# Fitting a minibinder to the strand edge of a peroxiredoxin

An exposed β-strand offers a binder backbone hydrogen bonds, but almost any sequence has the backbone to make them. The chemical problem is to find side chains that hold the paired strands in place while suiting the mixture of polar and nonpolar groups around them. Here the target is a eukaryotic thioredoxin-dependent peroxiredoxin, and its partner is a 71-residue minibinder.

Target sequence: FKELKLTDYRGKYLVFFFYPLDFTFVCPTEIIAFGDRIEEFRSINAEVVACSVDSQFTHLAWINTPRRQGGLGPIRIPLLSDLTHQISKDYGVYLEDSGHTLRGLFIIDDKGILRQITLNDLPVGRSVDETLRLVQAFQYTDKHGEVCPAGWKPGSETVSQTDFSVNGIAGAKNCQS

Starting binder sequence: MKIIIEINDYKEIRRFKDENGIELLISFSEDATQITINAKGINPYKGFKIRIKDVELPKEGKVKLKIIIEQ

A model of the two together, with the target as the first chain:
Amino acid sequence: FKELKLTDYRGKYLVFFFYPLDFTFVCPTEIIAFGDRIEEFRSINAEVVACSVDSQFTHLAWINTPRRQGGLGPIRIPLLSDLTHQISKDYGVYLEDSGHTLRGLFIIDDKGILRQITLNDLPVGRSVDETLRLVQAFQYTDKHGEVCPAGWKPGSETVSQTDFSVNGIAGAKNCQS
Amino acid sequence: MKIIIEINDYKEIRRFKDENGIELLISFSEDATQITINAKGINPYKGFKIRIKDVELPKEGKVKLKIIIEQ
Repeated sequence: FKELKLTDYRGKYLVFFFYPLDFTFVCPTEIIAFGDRIEEFRSINAEVVACSVDSQFTHLAWINTPRRQGGLGPIRIPLLSDLTHQISKDYGVYLEDSGHTLRGLFIIDDKGILRQITLNDLPVGRSVDETLRLVQAFQYTDKHGEVCPAGWKPGSETVSQTDFSVNGIAGAKNCQS
Repeated sequence: MKIIIEINDYKEIRRFKDENGIELLISFSEDATQITINAKGINPYKGFKIRIKDVELPKEGKVKLKIIIEQ
């Protein structure tokens, strides 16, 4: 086991997401999907870290449990243990009455600036495809100073950075990186 | 610093901007199963805290949500 500092990811985009608990049906599906596709994120200078309130020993047991038995199996993304609940409380996703977290996903850019928080209801999983597109869209606007309006298609004109501060274009889809 | 945002209508996109360069855009999915917060000017590595309270997912166009961000 080793300690992970999120500040170690400066210089890369970080997808940092919370899931309620190890050994639940929905959680392994999402984590497996991100883990199996980690090279797509790394190819665009991004990393993915998952977090729950479970202990590091529970995470290890989950990794050592075969996928056909509800386990993760070997996984290529870190599972951060927030046993004290401090990280989950700081990020606003801890549910006091339930003792676990919302499905929060945080996109933090290479300069350490928060770009997006997505909070999903407990039965609603998160899309790897959408997350990857969002990172690419943010990287595109970082480089070119433009944002993609909702419904933008390749070959359409984009809008300037100043339009983000007025109208905001969250989750720009169809943007090219 | 402490930012408090209350949302009572999920069909309204809420915007917040202060003199310190912090900007937030809060929106909901059409079925209200997802909350999206686009942010600018917040550095989570400097010990920020966010609290989301009184969450009632919308029914018939109404929502109850309070977002508190502290640094």

All structures and binding effects described here are computed, not measured.

In the starting model, the binder's fourth strand pairs with the target strand running from Arg115 to Asn120. The binder loop that follows reaches toward target Leu6, Ile108 and Leu114, and the binder's fifth strand lies beside target Asp90, Tyr91 and Gly92. Each variant is made from, and compared with, the best sequence so far, called the working design.

## F48Q

Replacing binder Phe48 with glutamine leaves predicted binding essentially unchanged. The phenylalanine sits in a loop and rests against target Tyr91, whereas glutamine finds no lasting partner. Binder Asn38 also loses its hydrogen bond to target Gln116, and binder Pro44 trades target Tyr91 and Ile108 for Leu6. The aromatic contact therefore appears dispensable in this setting, but with nothing gained, the working design keeps Phe48.

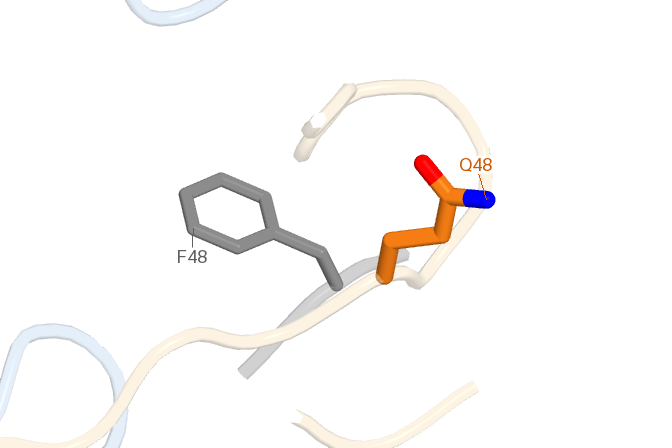
F48Q, with the old binder laid onto the new pose, the old side chain gray and the new one orange; target residues, blue in close-ups, are too distant to be drawn here. Here and below, any dashes link polar atoms that lie close in one sampled model; a bond that most other predictions lack is treated as absent in the text.

## I52L

The variant with leucine in place of Ile52, on the binder's fifth strand, ranks higher. Isoleucine touches target Leu119, while leucine also reaches Gly92 and Ile117. Moving the side-chain branch farther from the backbone probably gives a better fit to this nonpolar patch. The pose shifts, bringing binder Leu57 against target Leu119 and costing binder Ile42 its backbone hydrogen bond and packing with target Leu114. I52L enters the working design.

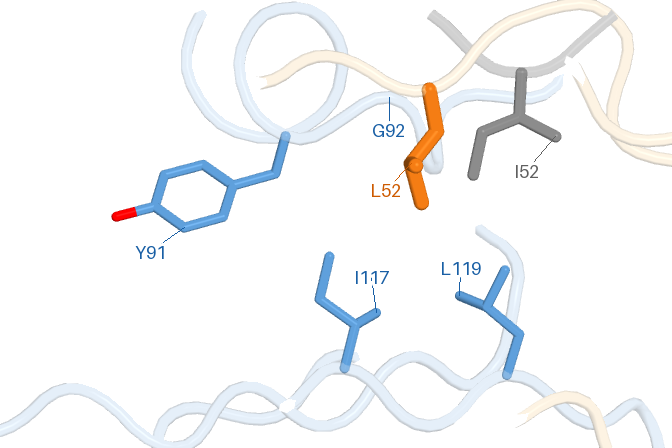
I52L beside target Tyr91, Gly92, Ile117 and Leu119.

## I42F

With phenylalanine at binder loop position 42, predicted binding is greatly reduced. Ile42 only grazes target Ile113 and Leu114, yet the variant cannot be placed reliably on the target. Such light contacts do not explain so large an effect, although the ring may disturb the shape of the loop. Ile42 stays.

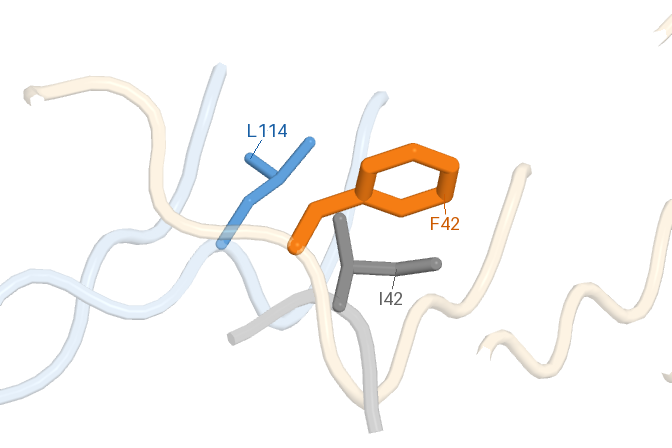
I42F near target Leu114.

## L52Q

Exchanging binder Leu52 for glutamine is computed to be unfavorable. The amide forms a hydrogen bond to the backbone of target Gly92, but the contacts with Ile117 and Leu119 disappear. In the shifted pose, binder Ile50, Val55 and Leu57 also lose nonpolar contacts, although Ile42 regains its hold on target Leu114. The new hydrogen bond seems a poor exchange for hydrophobic packing, and Leu52 is retained.

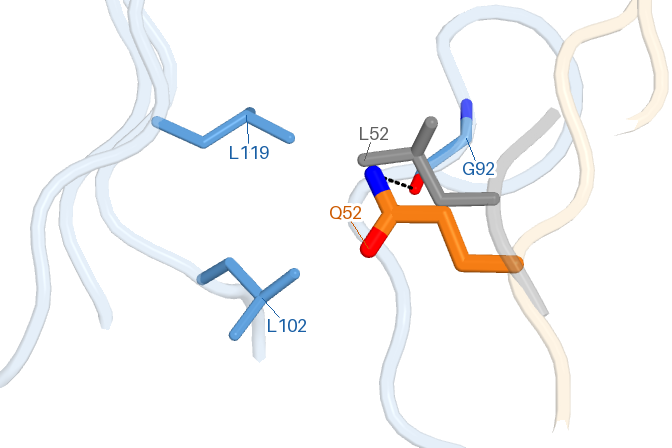
L52Q with target Gly92, Leu102 and Leu119, the old binder laid onto the new pose.

## Q34M

Methionine in place of Gln34, on the binder's fourth strand, ranks lower. Both side chains lie against target Thr118 and Asn120, and the altered pose even adds hydrogen bonds from binder Ile42 and Tyr45, so the contacts offer no clear explanation. One possibility is that an amide suits these polar neighbors better than a thioether does, since Gln34 hydrogen-bonds to target Asn120 in the starting model. The working design keeps glutamine.

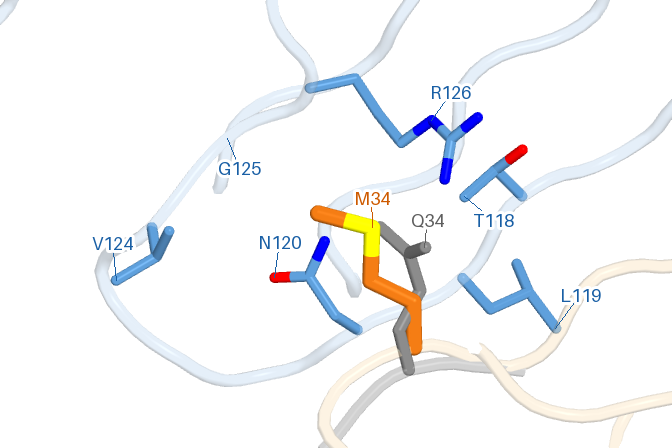
Q34M among target Thr118, Leu119, Asn120, Val124, Gly125 and Arg126.

## A39L

Enlarging binder Ala39 to leucine reduces predicted binding. This fourth-strand alanine makes a backbone hydrogen bond with target Arg115. Leucine preserves the bond and adds contacts along target Leu114 to Ile117, but the binder moves and its Ile50 parts from target Leu114. The extra bulk may be accommodated only at the expense of the overall fit, so more contact need not mean a better interface. Ala39 remains.

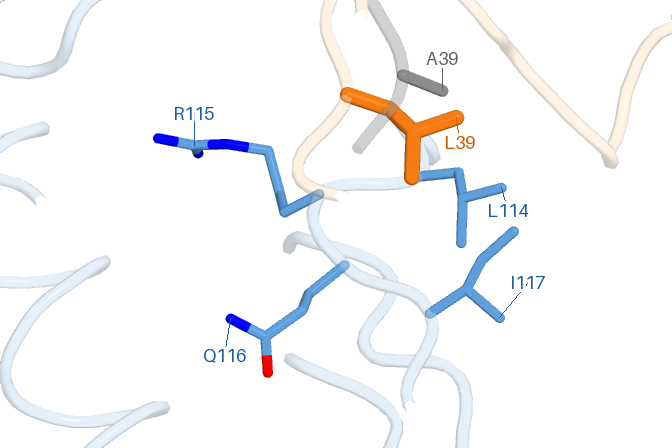
A39L alongside target Leu114, Arg115, Gln116 and Ile117.

## A39Q

Glutamine at binder position 39 also ranks lower than alanine. The backbone bond to target Arg115 survives, and the side chain adds a hydrogen bond to the backbone of target Leu114. As the pose changes, however, neighboring binder Asn38 loses its bond to target Gln116. Because both a polar and a nonpolar replacement fall behind, size is the likelier difficulty. The mutation is set aside.

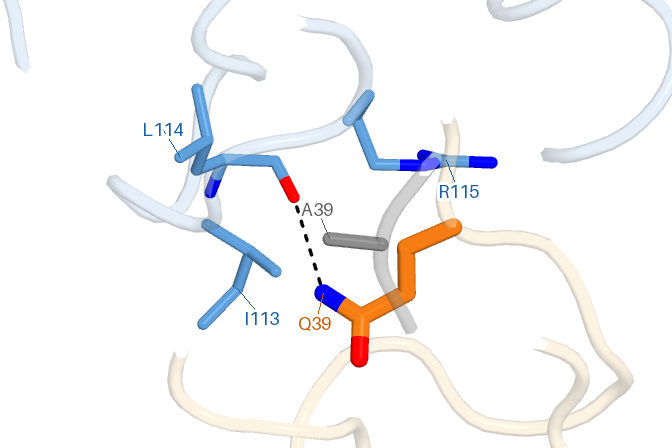
A39Q next to target Ile113, Leu114 and Arg115.

## L52S

Shortening binder Leu52 to serine is computed to be strongly unfavorable. Leucine covers target Gly92, Ile117 and Leu119, whereas the serine variant yields no trustworthy model of the complex. A small hydroxyl-bearing side chain presumably cannot replace that nonpolar contact. The working design is unchanged.

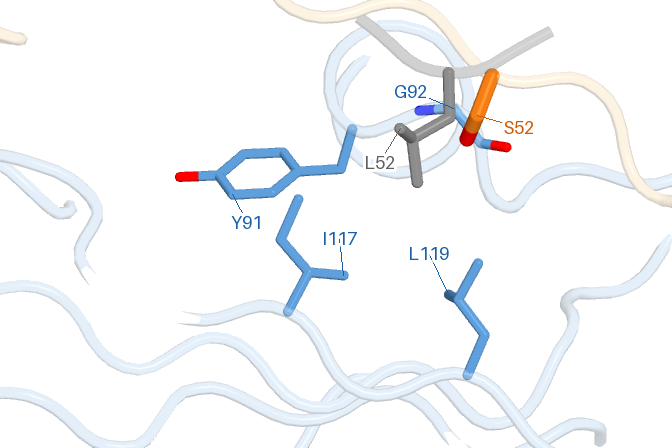
L52S laid onto the earlier design's pose, with target Tyr91, Gly92, Ile117 and Leu119.

## A39F

When binder Ala39 becomes phenylalanine, the variant ranks far lower. The ring lies along target Leu114 to Ile117, and the backbone bond to Arg115 persists. The binder is displaced, however: its Asn38 touches target Gln116 without hydrogen bonding, and its Tyr45 leaves target Arg10. The bulkiest replacement at this position fares worst, which supports the inference that space is limited. Alanine is kept.

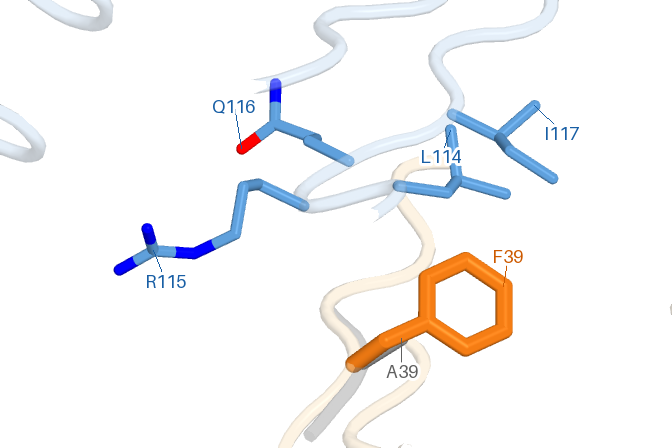
A39F with target Leu114, Arg115, Gln116 and Ile117, the old binder laid onto the new pose.

## L52F

Changing binder Leu52 to phenylalanine improves predicted binding. The ring meets target Gly92 and Leu119, though in this model it lacks leucine's contact with Ile117. The pose adjusts so that binder Ile42 recovers its backbone bond to target Leu114, while binder Asn43 and Pro44 reach target Gly112 and Ile108, respectively. Binder Ile50, Val55 and Leu57 give up some packing. The gain may come from the broad nonpolar face of the ring or from better seating of the loop. Phe52 is carried forward.

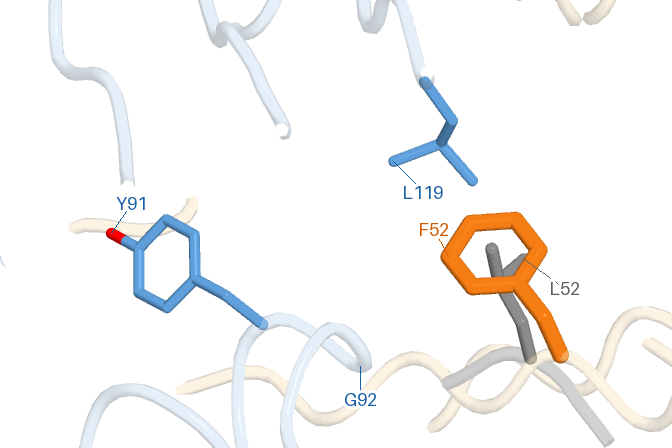
L52F with target Tyr91, Gly92 and Leu119, the old binder laid onto the new pose.

## P44L

Leucine in place of binder Pro44 is computed to be favorable. This loop position stays against target Ile108 and Leu114, leaves Tyr91, and gains a backbone hydrogen bond with Gly112. Proline lacks an amide hydrogen and restricts the backbone, so its removal plausibly permits the new bond while leucine maintains nonpolar contact.

Neighbors rearrange as the pose shifts. Binder Tyr45 exchanges target Ile108 for Lys111 and bonds to the backbone of Arg10, while binder Phe48 takes over from Lys49 against target Asp90. P44L joins the working design.

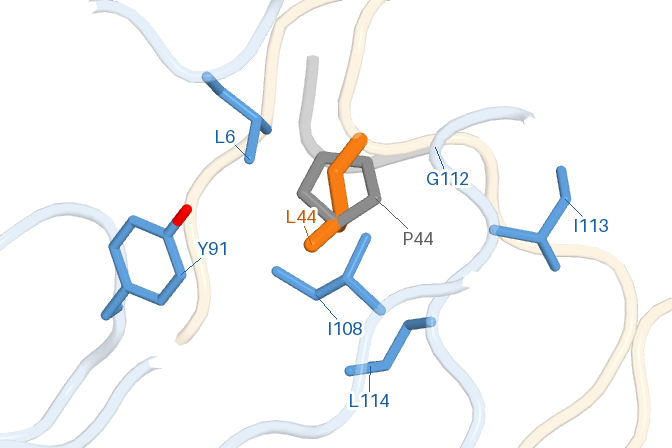
P44L among target Leu6, Tyr91, Ile108, Gly112, Ile113 and Leu114.

## L25T

The variant with threonine for Leu25, on the binder's third strand, ranks about level with the working design. Leucine has no persistent target contact at this stage, and threonine touches target Phe164. That contact apparently adds little, and Leu25 stays.

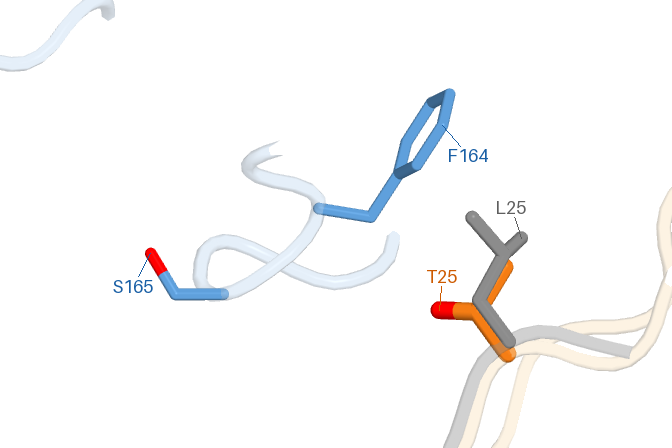
L25T near target Phe164 and Ser165.

## F52N

With asparagine replacing binder Phe52, predicted binding is reduced. In the current working design, the ring spans target Gly92, Ile117 and Leu119. Asparagine keeps only Gly92, hydrogen-bonding to its backbone, and binder Ile35 also loses its packing against target Leu119. New contacts elsewhere, with target Phe164 and Leu6, seem unable to compensate for the uncovered nonpolar patch. Phe52 is retained.

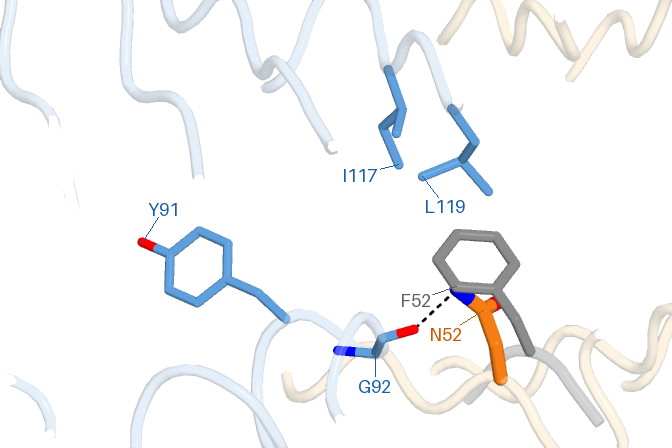
F52N beside target Tyr91, Gly92, Ile117 and Leu119.

## F52Q

Glutamine at binder position 52 ranks lower than phenylalanine. It too bonds to the backbone of target Gly92 and forfeits Ile117 and Leu119. No other contacts change, which strengthens the inference that hydrophobic coverage matters more here than an added hydrogen bond. The working design stands.

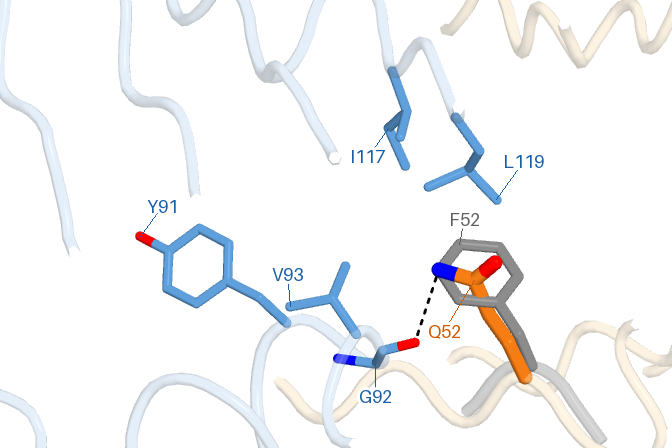
F52Q with target Tyr91, Gly92, Val93, Ile117 and Leu119.

## P58G

Substituting glycine for Pro58, in a binder loop, improves predicted binding. Proline makes no sustained contact with the target, and glycine only brushes target Asp121. The pose shifts, however, and binder Thr33 settles against target Asp121 and Val124. The benefit is probably indirect, with a freer backbone letting this end of the interface close. P58G is adopted.

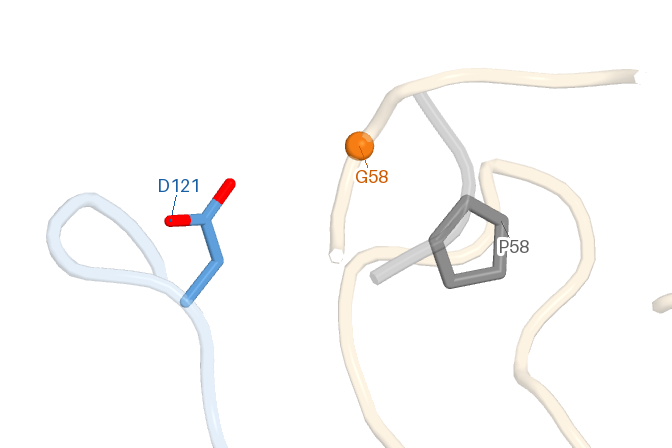
P58G near target Asp121.

## I52F + P44L + P58G

The best design of the series combines these three mutations. It ranks far higher than the starting sequence, and its interface is predicted with confidence.

Final binder sequence: MKIIIEINDYKEIRRFKDENGIELLISFSEDATQITINAKGINLYKGFKIRFKDVELGKEGKVKLKIIIEQ

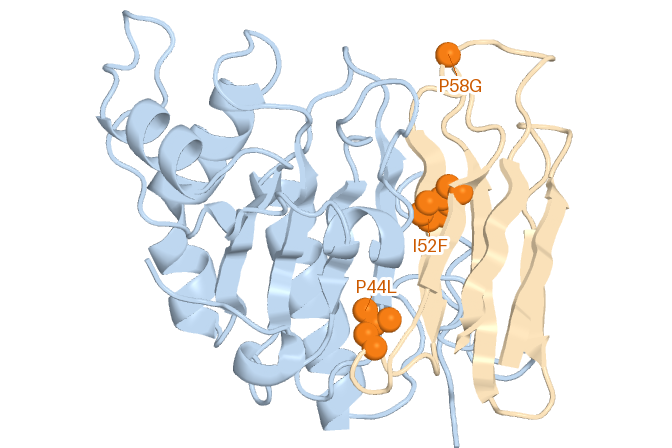
The final complex, with the target pale blue, the binder pale orange and the side chains that differ from the start shown as orange spheres.

## What this target wants from a binder

The predictions favor an interface built on backbone pairing. Binder Thr33, Ile35, Ile37 and Ala39 bond to target Asp121, Leu119, Ile117 and Arg115, respectively. Binder Ile42 and Leu44 extend the pairing to target Leu114 and Gly112, while binder Ile50 bonds to target Asp90 and Gly92. Binder Tyr45 covers target Leu6, Thr7 and Arg10, though no variant tests its contribution.

At binder position 52, the models prefer a large hydrophobic side chain over target Ile117 and Leu119, with phenylalanine ahead of leucine and leucine ahead of isoleucine. They favor a small residue, alanine, at 39 and polar glutamine over methionine at 34. In the loops, leucine at 44 and glycine at 58 each outrank proline, while positions 25 and 48 tolerate the one replacement tried at each.

The computed rankings argue against polar side chains at 52, added bulk at 39 and phenylalanine at 42. At this site, an extra contact or hydrogen bond is not expected to help if it crowds the paired strands or uncovers the nonpolar patch beside them.